# Shaping an antibody against gacHH

The target is gacHH, a Rho GTPase-activating protein from Dictyostelium discoideum. The site considered here spans helices and neighboring loops.

Target sequence: SNKESLPFRRDVIEKVINHLRENSLDTEGIFRLSGNMESVRGIVKSFAHGEPNLSFEVHNISNALKHYLRSLDPPLIPYEFFLMLLDARKNEDAETIRNIFWKIPSDNRVVLTLLVDLMVKISENSNVNKMNSKNLSIVFGPTILKPRTPTLDRMALMTETQLQCGIIQTFIEDFHYIF

Starting antibody Fv: VH: EVQLVESGGDLVQPGGSLRLSCAASGFTFSSYWMNWVRQAPGKGLEWVSFISDDSSVIYYADSVKGRFTISRDNAKKSLYLQMTSLRAEDTAVYYCARDDWEYFDLWGQGTLVTVSS VL: EIVMTQSPATLSVSPGERATLSCRASQSVYSDLAWYQQKPGQAPRRLIYYASTRATGIPARFSGSGSGTEFTLTISSLQSEDFAIYYCQQYEDWPLTFGGGTKVEIK

Predicted complex (target, then binder):
Amino acid sequence: SNKESLPFRRDVIEKVINHLRENSLDTEGIFRLSGNMESVRGIVKSFAHGEPNLSFEVHNISNALKHYLRSLDPPLIPYEFFLMLLDARKNEDAETIRNIFWKIPSDNRVVLTLLVDLMVKISENSNVNKMNSKNLSIVFGPTILKPRTPTLDRMALMTETQLQCGIIQTFIEDFHYIF
Amino acid sequence: EVQLVESGGDLVQPGGSLRLSCAASGFTFSSYWMNWVRQAPGKGLEWVSFISDDSSVIYYADSVKGRFTISRDNAKKSLYLQMTSLRAEDTAVYYCARDDWEYFDLWGQGTLVTVSS
Amino acid sequence: EIVMTQSPATLSVSPGERATLSCRASQSVYSDLAWYQQKPGQAPRRLIYYASTRATGIPARFSGSGSGTEFTLTISSLQSEDFAIYYCQQYEDWPLTFGGGTKVEIK
Repeated sequence: SNKESLPFRRDVIEKVINHLRENSLDTEGIFRLSGNMESVRGIVKSFAHGEPNLSFEVHNISNALKHYLRSLDPPLIPYEFFLMLLDARKNEDAETIRNIFWKIPSDNRVVLTLLVDLMVKISENSNVNKMNSKNLSIVFGPTILKPRTPTLDRMALMTETQLQCGIIQTFIEDFHYIF
Repeated sequence: EVQLVESGGDLVQPGGSLRLSCAASGFTFSSYWMNWVRQAPGKGLEWVSFISDDSSVIYYADSVKGRFTISRDNAKKSLYLQMTSLRAEDTAVYYCARDDWEYFDLWGQGTLVTVSS
Repeated sequence: EIVMTQSPATLSVSPGERATLSCRASQSVYSDLAWYQQKPGQAPRRLIYYASTRATGIPARFSGSGSGTEFTLTISSLQSEDFAIYYCQQYEDWPLTFGGGTKVEIK
């Protein structure tokens, strides 16, 4: 029954990302391991209300951010950019991906930059936290980059998913070029 | 006890279909990514398919793409592999494997699929 | 697809001696490499991940080393339970791939 979209709150997302930057870089399985579901749901509610409650174990906070981002409509990367980014990734065209990124609305760009910078920092410490760019791309690909109308064709969905993850992996690996 | 138990392996004819199941117990199944890995008799290990914790990311080996479908039911703590258009080269022991950063920390004992006329 | 090549195919070693197993990747996998042990009729067991980190409960006689394209599993003093087949597996890129295995057998 929590199927409703949530409001985009840039200030909340910034606070949560900054908290994770300070507290999660040494945490094994960050963004992949689950938290306590009841706690996570309460934290997501606090994000949606504009009053983030960060007094929880770090896995609960990372899961809450993941669920919050998943619940945004439109998603963090607005729908109109979906096909352009997938096509650029299909052609292995990092320059076009960079050009598309800079066309994204400025509030979304700021949040996306902070989020990907966090992923870069986590991946640079993957010998401790076990989360490399590929693992993070699996977590965040479908979370932040979605089509307006999901396909029902299973083969097309698989191809889209691979490209979505590839775009996030490109963001992480080519961060300084794209951002 | 933390374990994975596969079932559904059988003798089938080429072109046939079979559904494999894997029952998880002793851990929070919904938190883990899962894989199928197979091993032909006397041969090495071959990764078959991957599914993320919420099923939003799925990958297949090229050798099975279009023929096999991985799925999971988190409420039943179960992983599945629906196999169709089976070929002799699909003959193998099929293992269910719990994903730990794309290497596998928990394996079932396997279920044998034999494809023979 | 990243091809993993293990050598030798078979290694004959006396109990108490050192065994050295090689694994080579066709392109850099950085340190995204795991080692597994498989005994007849059993599922594989994870020994090493991240090239050199021993999994919980794995005896200290097992050690992994290497990075990039060349990796080594060393068993410093073979015990009777160590005679098995050993596989390396890269997880840098999809598809995930295994080496062909090295059988360690009693000399």

Residues are numbered sequentially along each chain. All structures and effects on binding are computed, not measured. The starting antibody, which cannot be placed reliably on the target, is the initial lead.

## The binding loops and their surroundings

What does mutating heavy-chain tryptophan 33 to aspartate do? No change in affinity is expected. A small acid replaces a large ring in CDR-H1, but the binding mode stays uncertain, and the mutation is dropped.

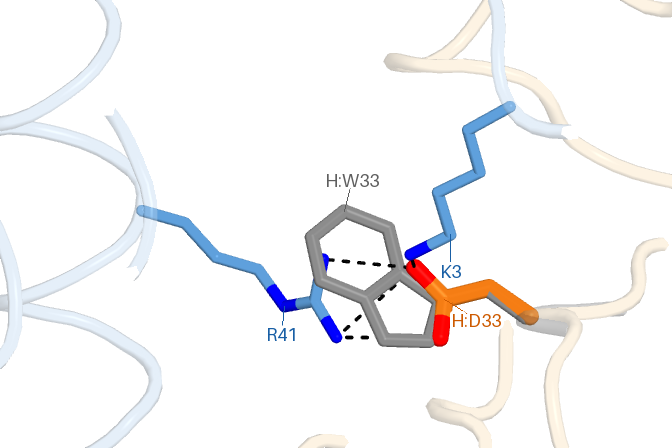
Heavy-chain tryptophan 33 to aspartate with target Lys3 and Arg41, the old binder overlaid on the new pose (old side chain gray, new orange, target blue). These views use one predicted model apiece and draw its polar contacts as dashes; the description keeps to bonds found in a majority of the models.

What about heavy-chain phenylalanine 50 to valine with aspartate 99 to glutamate? Predicted binding stays just as poor. Shrinking a CDR-H2 hydrophobe and lengthening a CDR-H3 acid yields no trustworthy contacts, so the current lead stands.

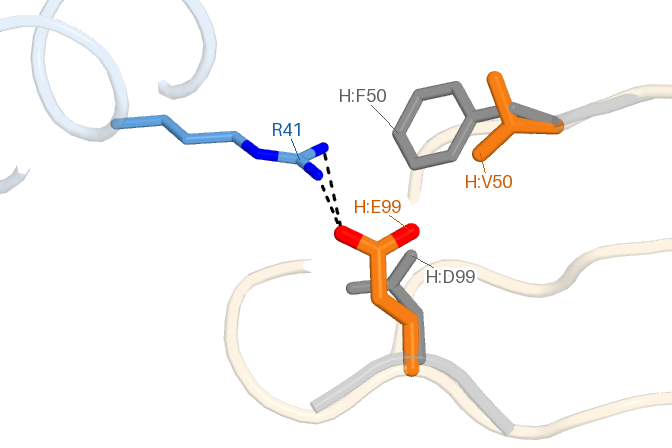
Heavy-chain aspartate 99 to glutamate and phenylalanine 50 to valine with target Arg41, the old binder overlaid on the new pose.

How do heavy-chain aspartate 54 to glutamate and serine 55 to glycine fare alongside light-chain tyrosine 50 to glycine? Expected affinity is again unchanged. These CDR-H2 and CDR-L2 mutations leave the antibody's placement unresolved, and the design is set aside.

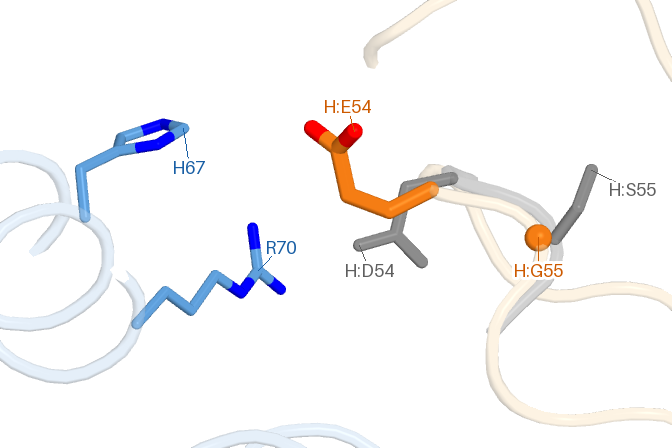
Heavy-chain aspartate 54 to glutamate and serine 55 to glycine, with target His67 and Arg70.

What if light-chain tyrosine 50 to glycine instead accompanies heavy-chain glycine 66 to aspartate? The prediction is equally poor, though this design becomes the current lead. With no dependable pose, the new framework acid has no identifiable role.

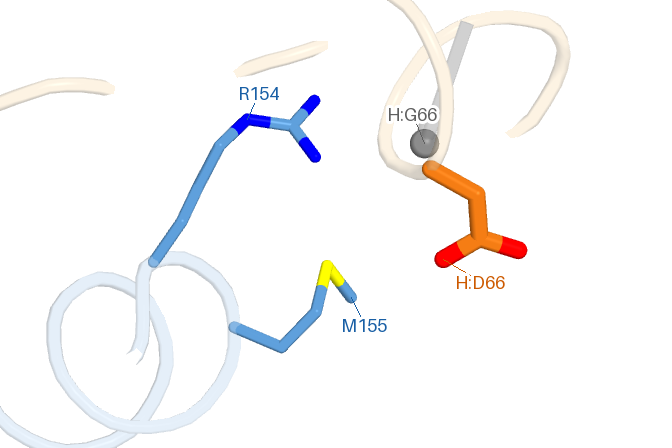
Heavy-chain glycine 66 to aspartate, with target Arg154 and Met155.

## Around CDR-H2 and CDR-H3

What follows from heavy-chain isoleucine 58 to tyrosine and aspartate 66 back to glycine, plus light-chain tyrosine 30 to glycine, glutamate 92 to tyrosine and leucine 96 to proline? Together they are expected to enhance affinity greatly, and all carry forward.

A defined pose now appears. Heavy-chain Tyr58 rests against target Arg154 and Met158, whose long side chains suit an aromatic ring. Heavy-chain Gly66 grazes target Met155, and light-chain Tyr92 grazes target Lys134. Light-chain Gly30 and Pro96 make no lasting contact but may reshape their loops. No single mutation can take the credit.

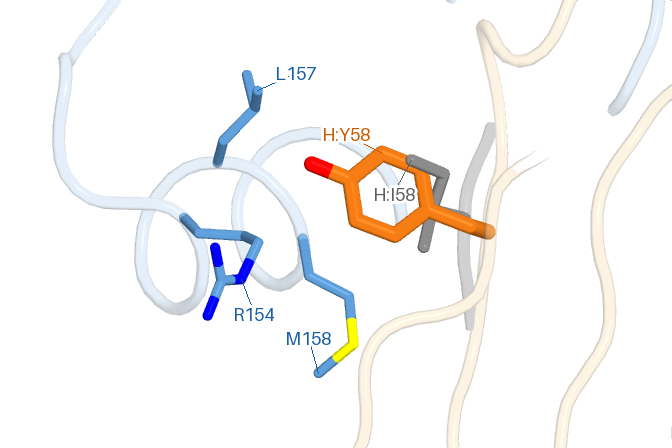
Heavy-chain isoleucine 58 to tyrosine, with target Arg154, Leu157 and Met158.

How does heavy-chain aspartate 100 to glutamate affect binding? It is expected to enhance affinity and is kept. The aspartate forms a salt bridge with target Lys130, whereas the glutamate only brushes target Arg32. However, heavy-chain Trp101 gains packing against target Glu28, and heavy-chain Glu102 gains packing and a hydrogen bond with target Asn135. The longer acid probably helps by letting its CDR-H3 neighbors settle.

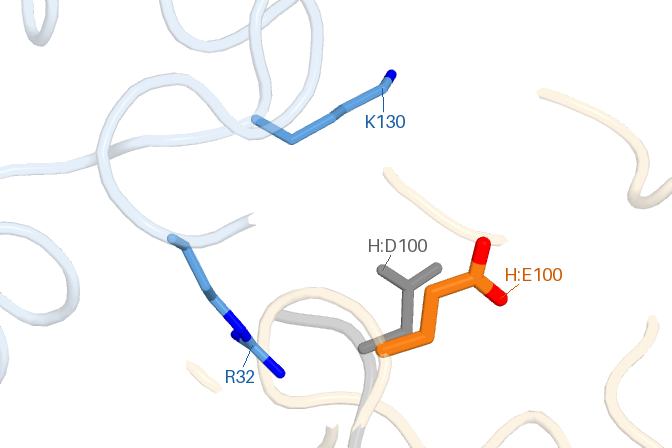
Heavy-chain aspartate 100 to glutamate, with target Arg32 and Lys130.

What happens with heavy-chain serine 31 to threonine and tyrosine 58 to isoleucine? A slight reduction in affinity is expected, so neither is kept. Heavy-chain Ser31's hydrogen bond to target Ser34 fades to a light touch. Heavy-chain Ile58 only skims target Met158 and Gln162, replacing the ring's packing on Arg154 and Met158. Either change could contribute.

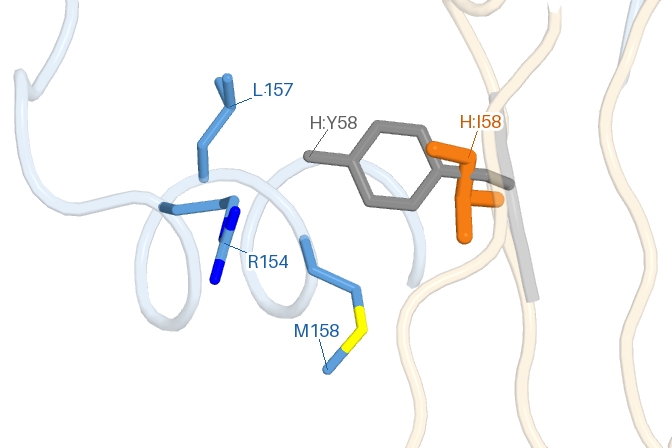
Heavy-chain tyrosine 58 to isoleucine, with target Arg154, Leu157 and Met158.

And if heavy-chain phenylalanine 50 to tryptophan joins those same two mutations? This design is expected to reduce affinity, and the current lead stays. Either ring at heavy-chain position 50 lies against target Ile138, and heavy-chain Ile58 makes a backbone hydrogen bond to target Gln162. But heavy-chain Thr31 has no steady partner, and heavy-chain Asp54 loses its salt bridge to target Arg70. The bulkier ring may shift CDR-H2, though its effect is not isolated.

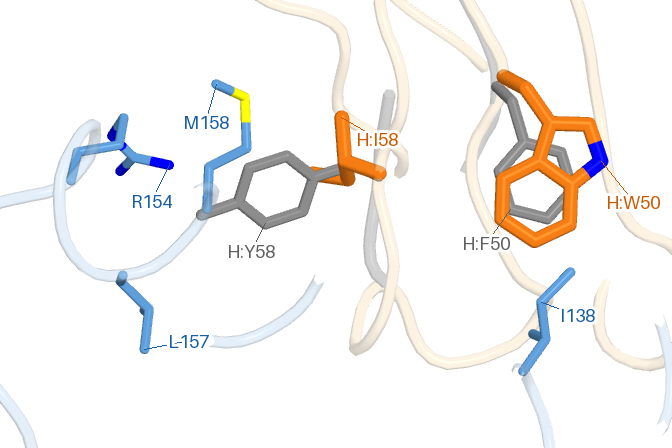
Heavy-chain tyrosine 58 to isoleucine and phenylalanine 50 to tryptophan, with target Ile138, Arg154, Leu157 and Met158.

## CDR-H3 and the light chain

What comes of heavy-chain glutamate 102 to aspartate with light-chain tyrosine 91 to tryptophan? Enhanced affinity is expected, making this the current lead. The shorter acid gives up some packing but keeps the salt bridge to target Lys134 and hydrogen bonds to target Asn132 as well as Asn135. Light-chain Trp91 packs against that lysine, replacing the tyrosine's backbone hydrogen bond. An acid for the lysine's charge and a ring for its hydrocarbon stem plausibly complement each other.

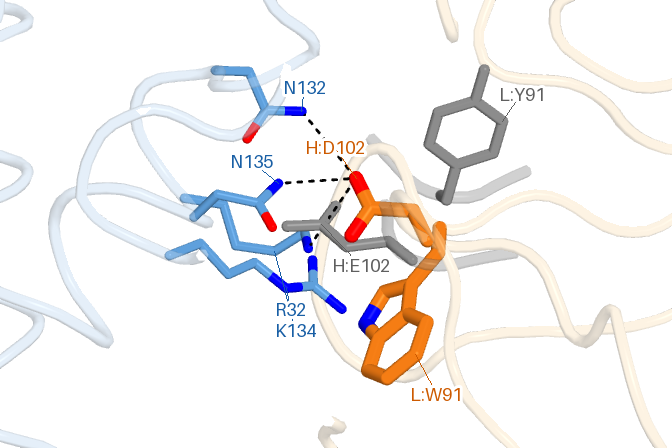
Heavy-chain glutamate 102 to aspartate and light-chain tyrosine 91 to tryptophan, with target Arg32, Asn132, Lys134 and Asn135.

How do heavy-chain tryptophan 33 to leucine and aspartate 102 to valine fare? They are expected to reduce affinity sharply and are discarded. The pose itself becomes unreliable. Leucine lacks the broad ring that covers target Arg32, Asn135 and Ile138, and valine cannot reproduce the acid's salt bridge or hydrogen bonds. Either loss, or both, could be responsible.

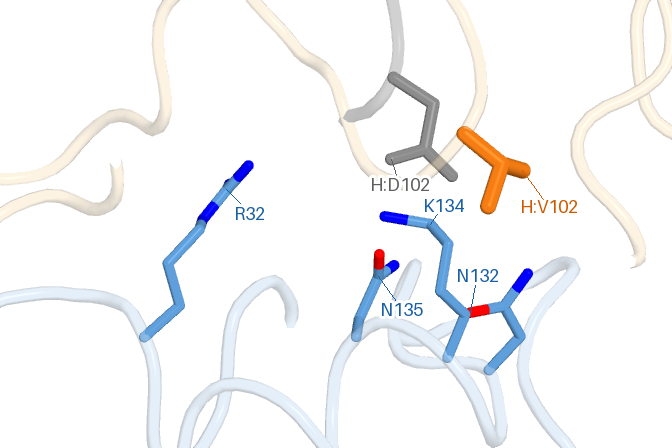
Heavy-chain aspartate 102 to valine, with target Arg32, Asn132, Lys134 and Asn135.

What does reverting light-chain glycine 50 to tyrosine do? Predicted affinity hardly moves, and glycine stays. The ring reaches target Asn127 where glycine has no partner, and hydrogen bonds form from heavy-chain Thr69 to target Arg154 and from light-chain Asp32 to target Asn132. Meanwhile, heavy-chain Ser56 and Lys65 lose packing on target Pro142 and Met158, respectively, perhaps canceling the gains.

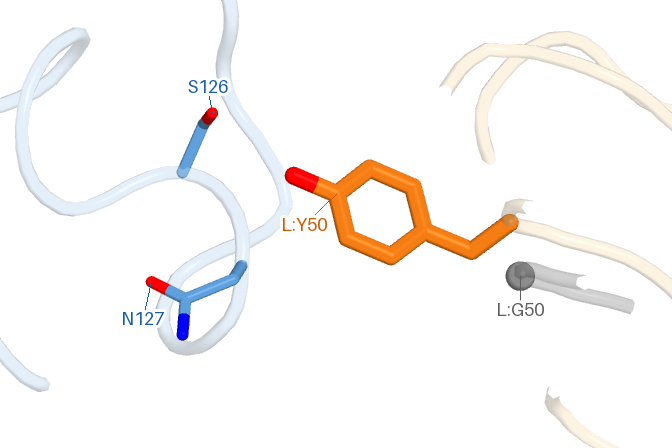
Light-chain glycine 50 to tyrosine, with target Ser126 and Asn127.

## The heavy-chain framework and adjoining loops

What results from heavy-chain tyrosine 58 to isoleucine with lysine 65 to arginine? The pair is expected to reduce affinity and is dropped. Both original residues pack against target Met158. Afterward, the isoleucine only grazes that area, while the arginine hydrogen bonds to target Thr159 and Gln162. New polar contacts apparently do not repay the loss of cover on the methionine.

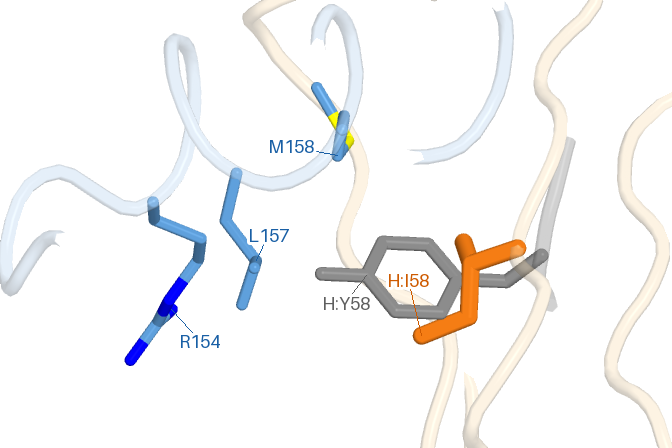
Heavy-chain tyrosine 58 to isoleucine, with target Arg154, Leu157 and Met158.

What about heavy-chain serine 52 to threonine and glycine 66 to aspartate, with light-chain glycine 50 to aspartate? This combination is expected to enhance affinity and becomes the current lead. Heavy-chain Asp66 packs against target Met155, which glycine only brushes. Light-chain Asp50 just reaches target Lys130, where opposite charges may help. Heavy-chain Thr52, like the serine, lightly touches target Ile138, while heavy-chain Ser56 loses its packing on target Pro142. The individual contributions remain unresolved.

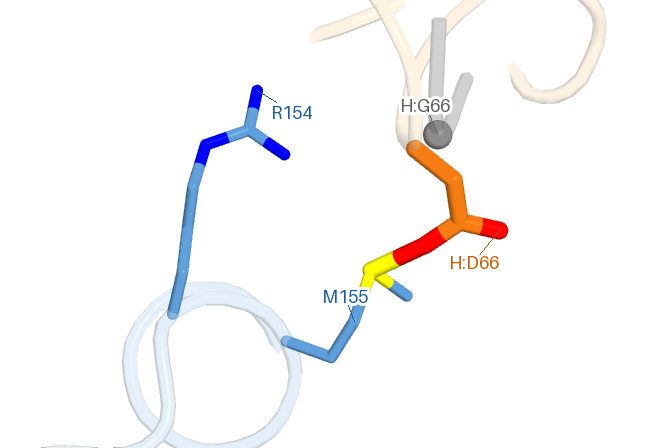
Heavy-chain glycine 66 to aspartate, with target Arg154 and Met155.

How does heavy-chain asparagine 35 to histidine affect binding? Reduced affinity is expected, so asparagine stays. Neither residue steadily contacts the target, suggesting that the larger ring acts through its neighbors. Polar contacts appear with target Ser34 and Lys66, but heavy-chain Val57, Lys65 and Asp102 lose their respective contacts with target Thr161, Met155 and Asn132.

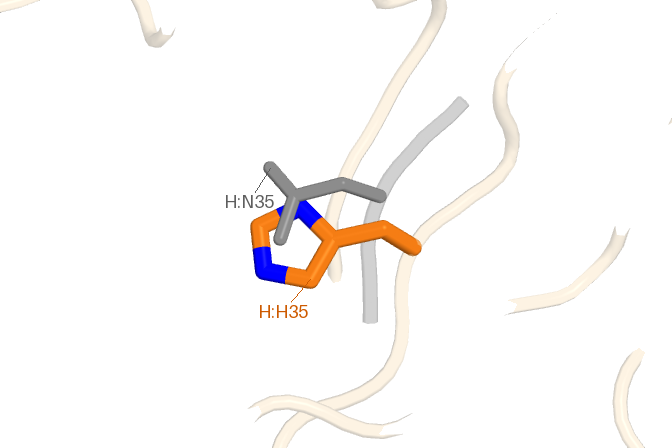
Heavy-chain asparagine 35 to histidine, with no target residue near enough to draw.

What does heavy-chain tyrosine 58 to isoleucine do alone? Affinity is expected to stay about level, and tyrosine is retained. Contact with target Met158 loosens and light-chain Trp94 loses its packing on target Lys134, but heavy-chain Lys65 gains a backbone hydrogen bond to target Arg154. The ring seems dispensable here, so the earlier declines may reflect the accompanying mutations or different backgrounds.

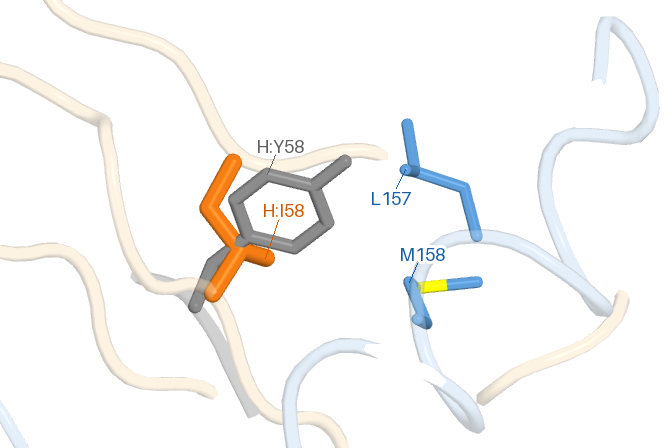
Heavy-chain tyrosine 58 to isoleucine, with target Leu157 and Met158.

What happens with heavy-chain aspartate 54 to serine and light-chain glycine 30 to arginine? Little change in affinity is predicted, and neither is kept. The salt bridge to target Arg70 disappears, and light-chain Arg30 finds no partner. Target Arg32 switches its salt bridge from heavy-chain Asp99 to heavy-chain Asp53, and backbone hydrogen bonds form to target Arg32 and Lys134, possibly compensating.

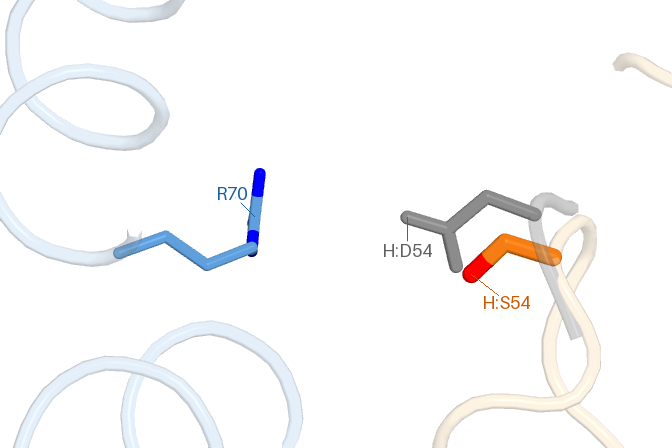
Heavy-chain aspartate 54 to serine, with target Arg70.

How does heavy-chain tyrosine 58 to isoleucine fare with heavy-chain arginine 98 to lysine and leucine 106 to isoleucine? Expected affinity is essentially unchanged, and the current lead stands. Neither conservative CDR-H3 mutation involves a steady target contact, and heavy-chain Ile58 skims target Met158 and Gln162. Some packing on target Met155 and Ile138 is lost, apparently at little cost.

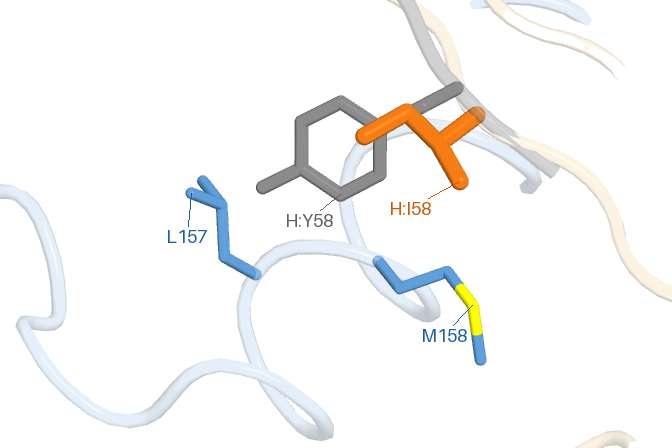
Heavy-chain tyrosine 58 to isoleucine, with target Leu157 and Met158.

## The whole interface

The best design is the one that adds heavy-chain Thr52 and Asp66 and light-chain Asp50. It also carries heavy-chain Tyr58, Glu100 and Asp102 and light-chain Gly30, Trp91, Tyr92 and Pro96. Its interface is confidently modelled, and its expected affinity far exceeds that of the start.

Final sequence: VH: EVQLVESGGDLVQPGGSLRLSCAASGFTFSSYWMNWVRQAPGKGLEWVSFITDDSSVYYYADSVKDRFTISRDNAKKSLYLQMTSLRAEDTAVYYCARDEWDYFDLWGQGTLVTVSS VL: EIVMTQSPATLSVSPGERATLSCRASQSVGSDLAWYQQKPGQAPRRLIYDASTRATGIPARFSGSGSGTEFTLTISSLQSEDFAIYYCQQWYDWPPTFGGGTKVEIK

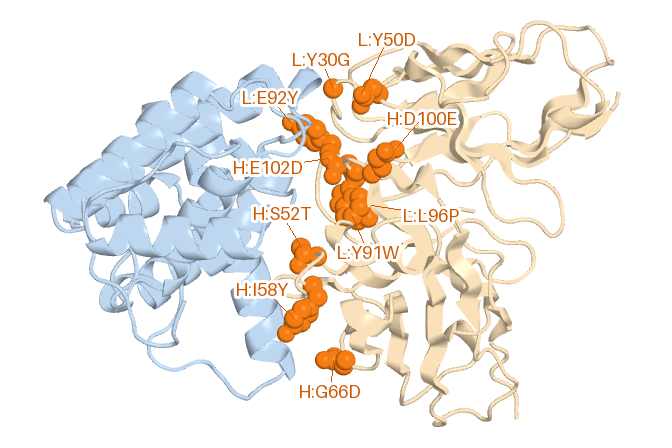
The final complex, with the target pale blue, the binder pale orange and side chains that differ from the start as orange spheres.

The predictions favor broad aromatic rings paired with acids around the target's basic residues. Heavy-chain Trp33 covers target Arg32, Asn135, Ile138 and Val139, while heavy-chain Trp101 lies against the target loops bearing Arg32 and Lys130. Heavy-chain Asp99 pairs with target Arg32, and heavy-chain Asp102 joins light-chain Trp91 and Trp94 around target Lys134.

Along the helices, they favor close packing: heavy-chain Phe50 and Val57 on target Ile138, heavy-chain Tyr58 and Tyr60 on target Met158, and heavy-chain Lys65 and Asp66 on target Met155. The ring of heavy-chain Tyr58 and the salt bridge of heavy-chain Asp54 appear replaceable.

Within the heavy chain, the predictions disfavor histidine at position 35, the tested combinations containing Trp50 or Arg65, and above all the joint replacement of Trp33 and Asp102 with aliphatic side chains.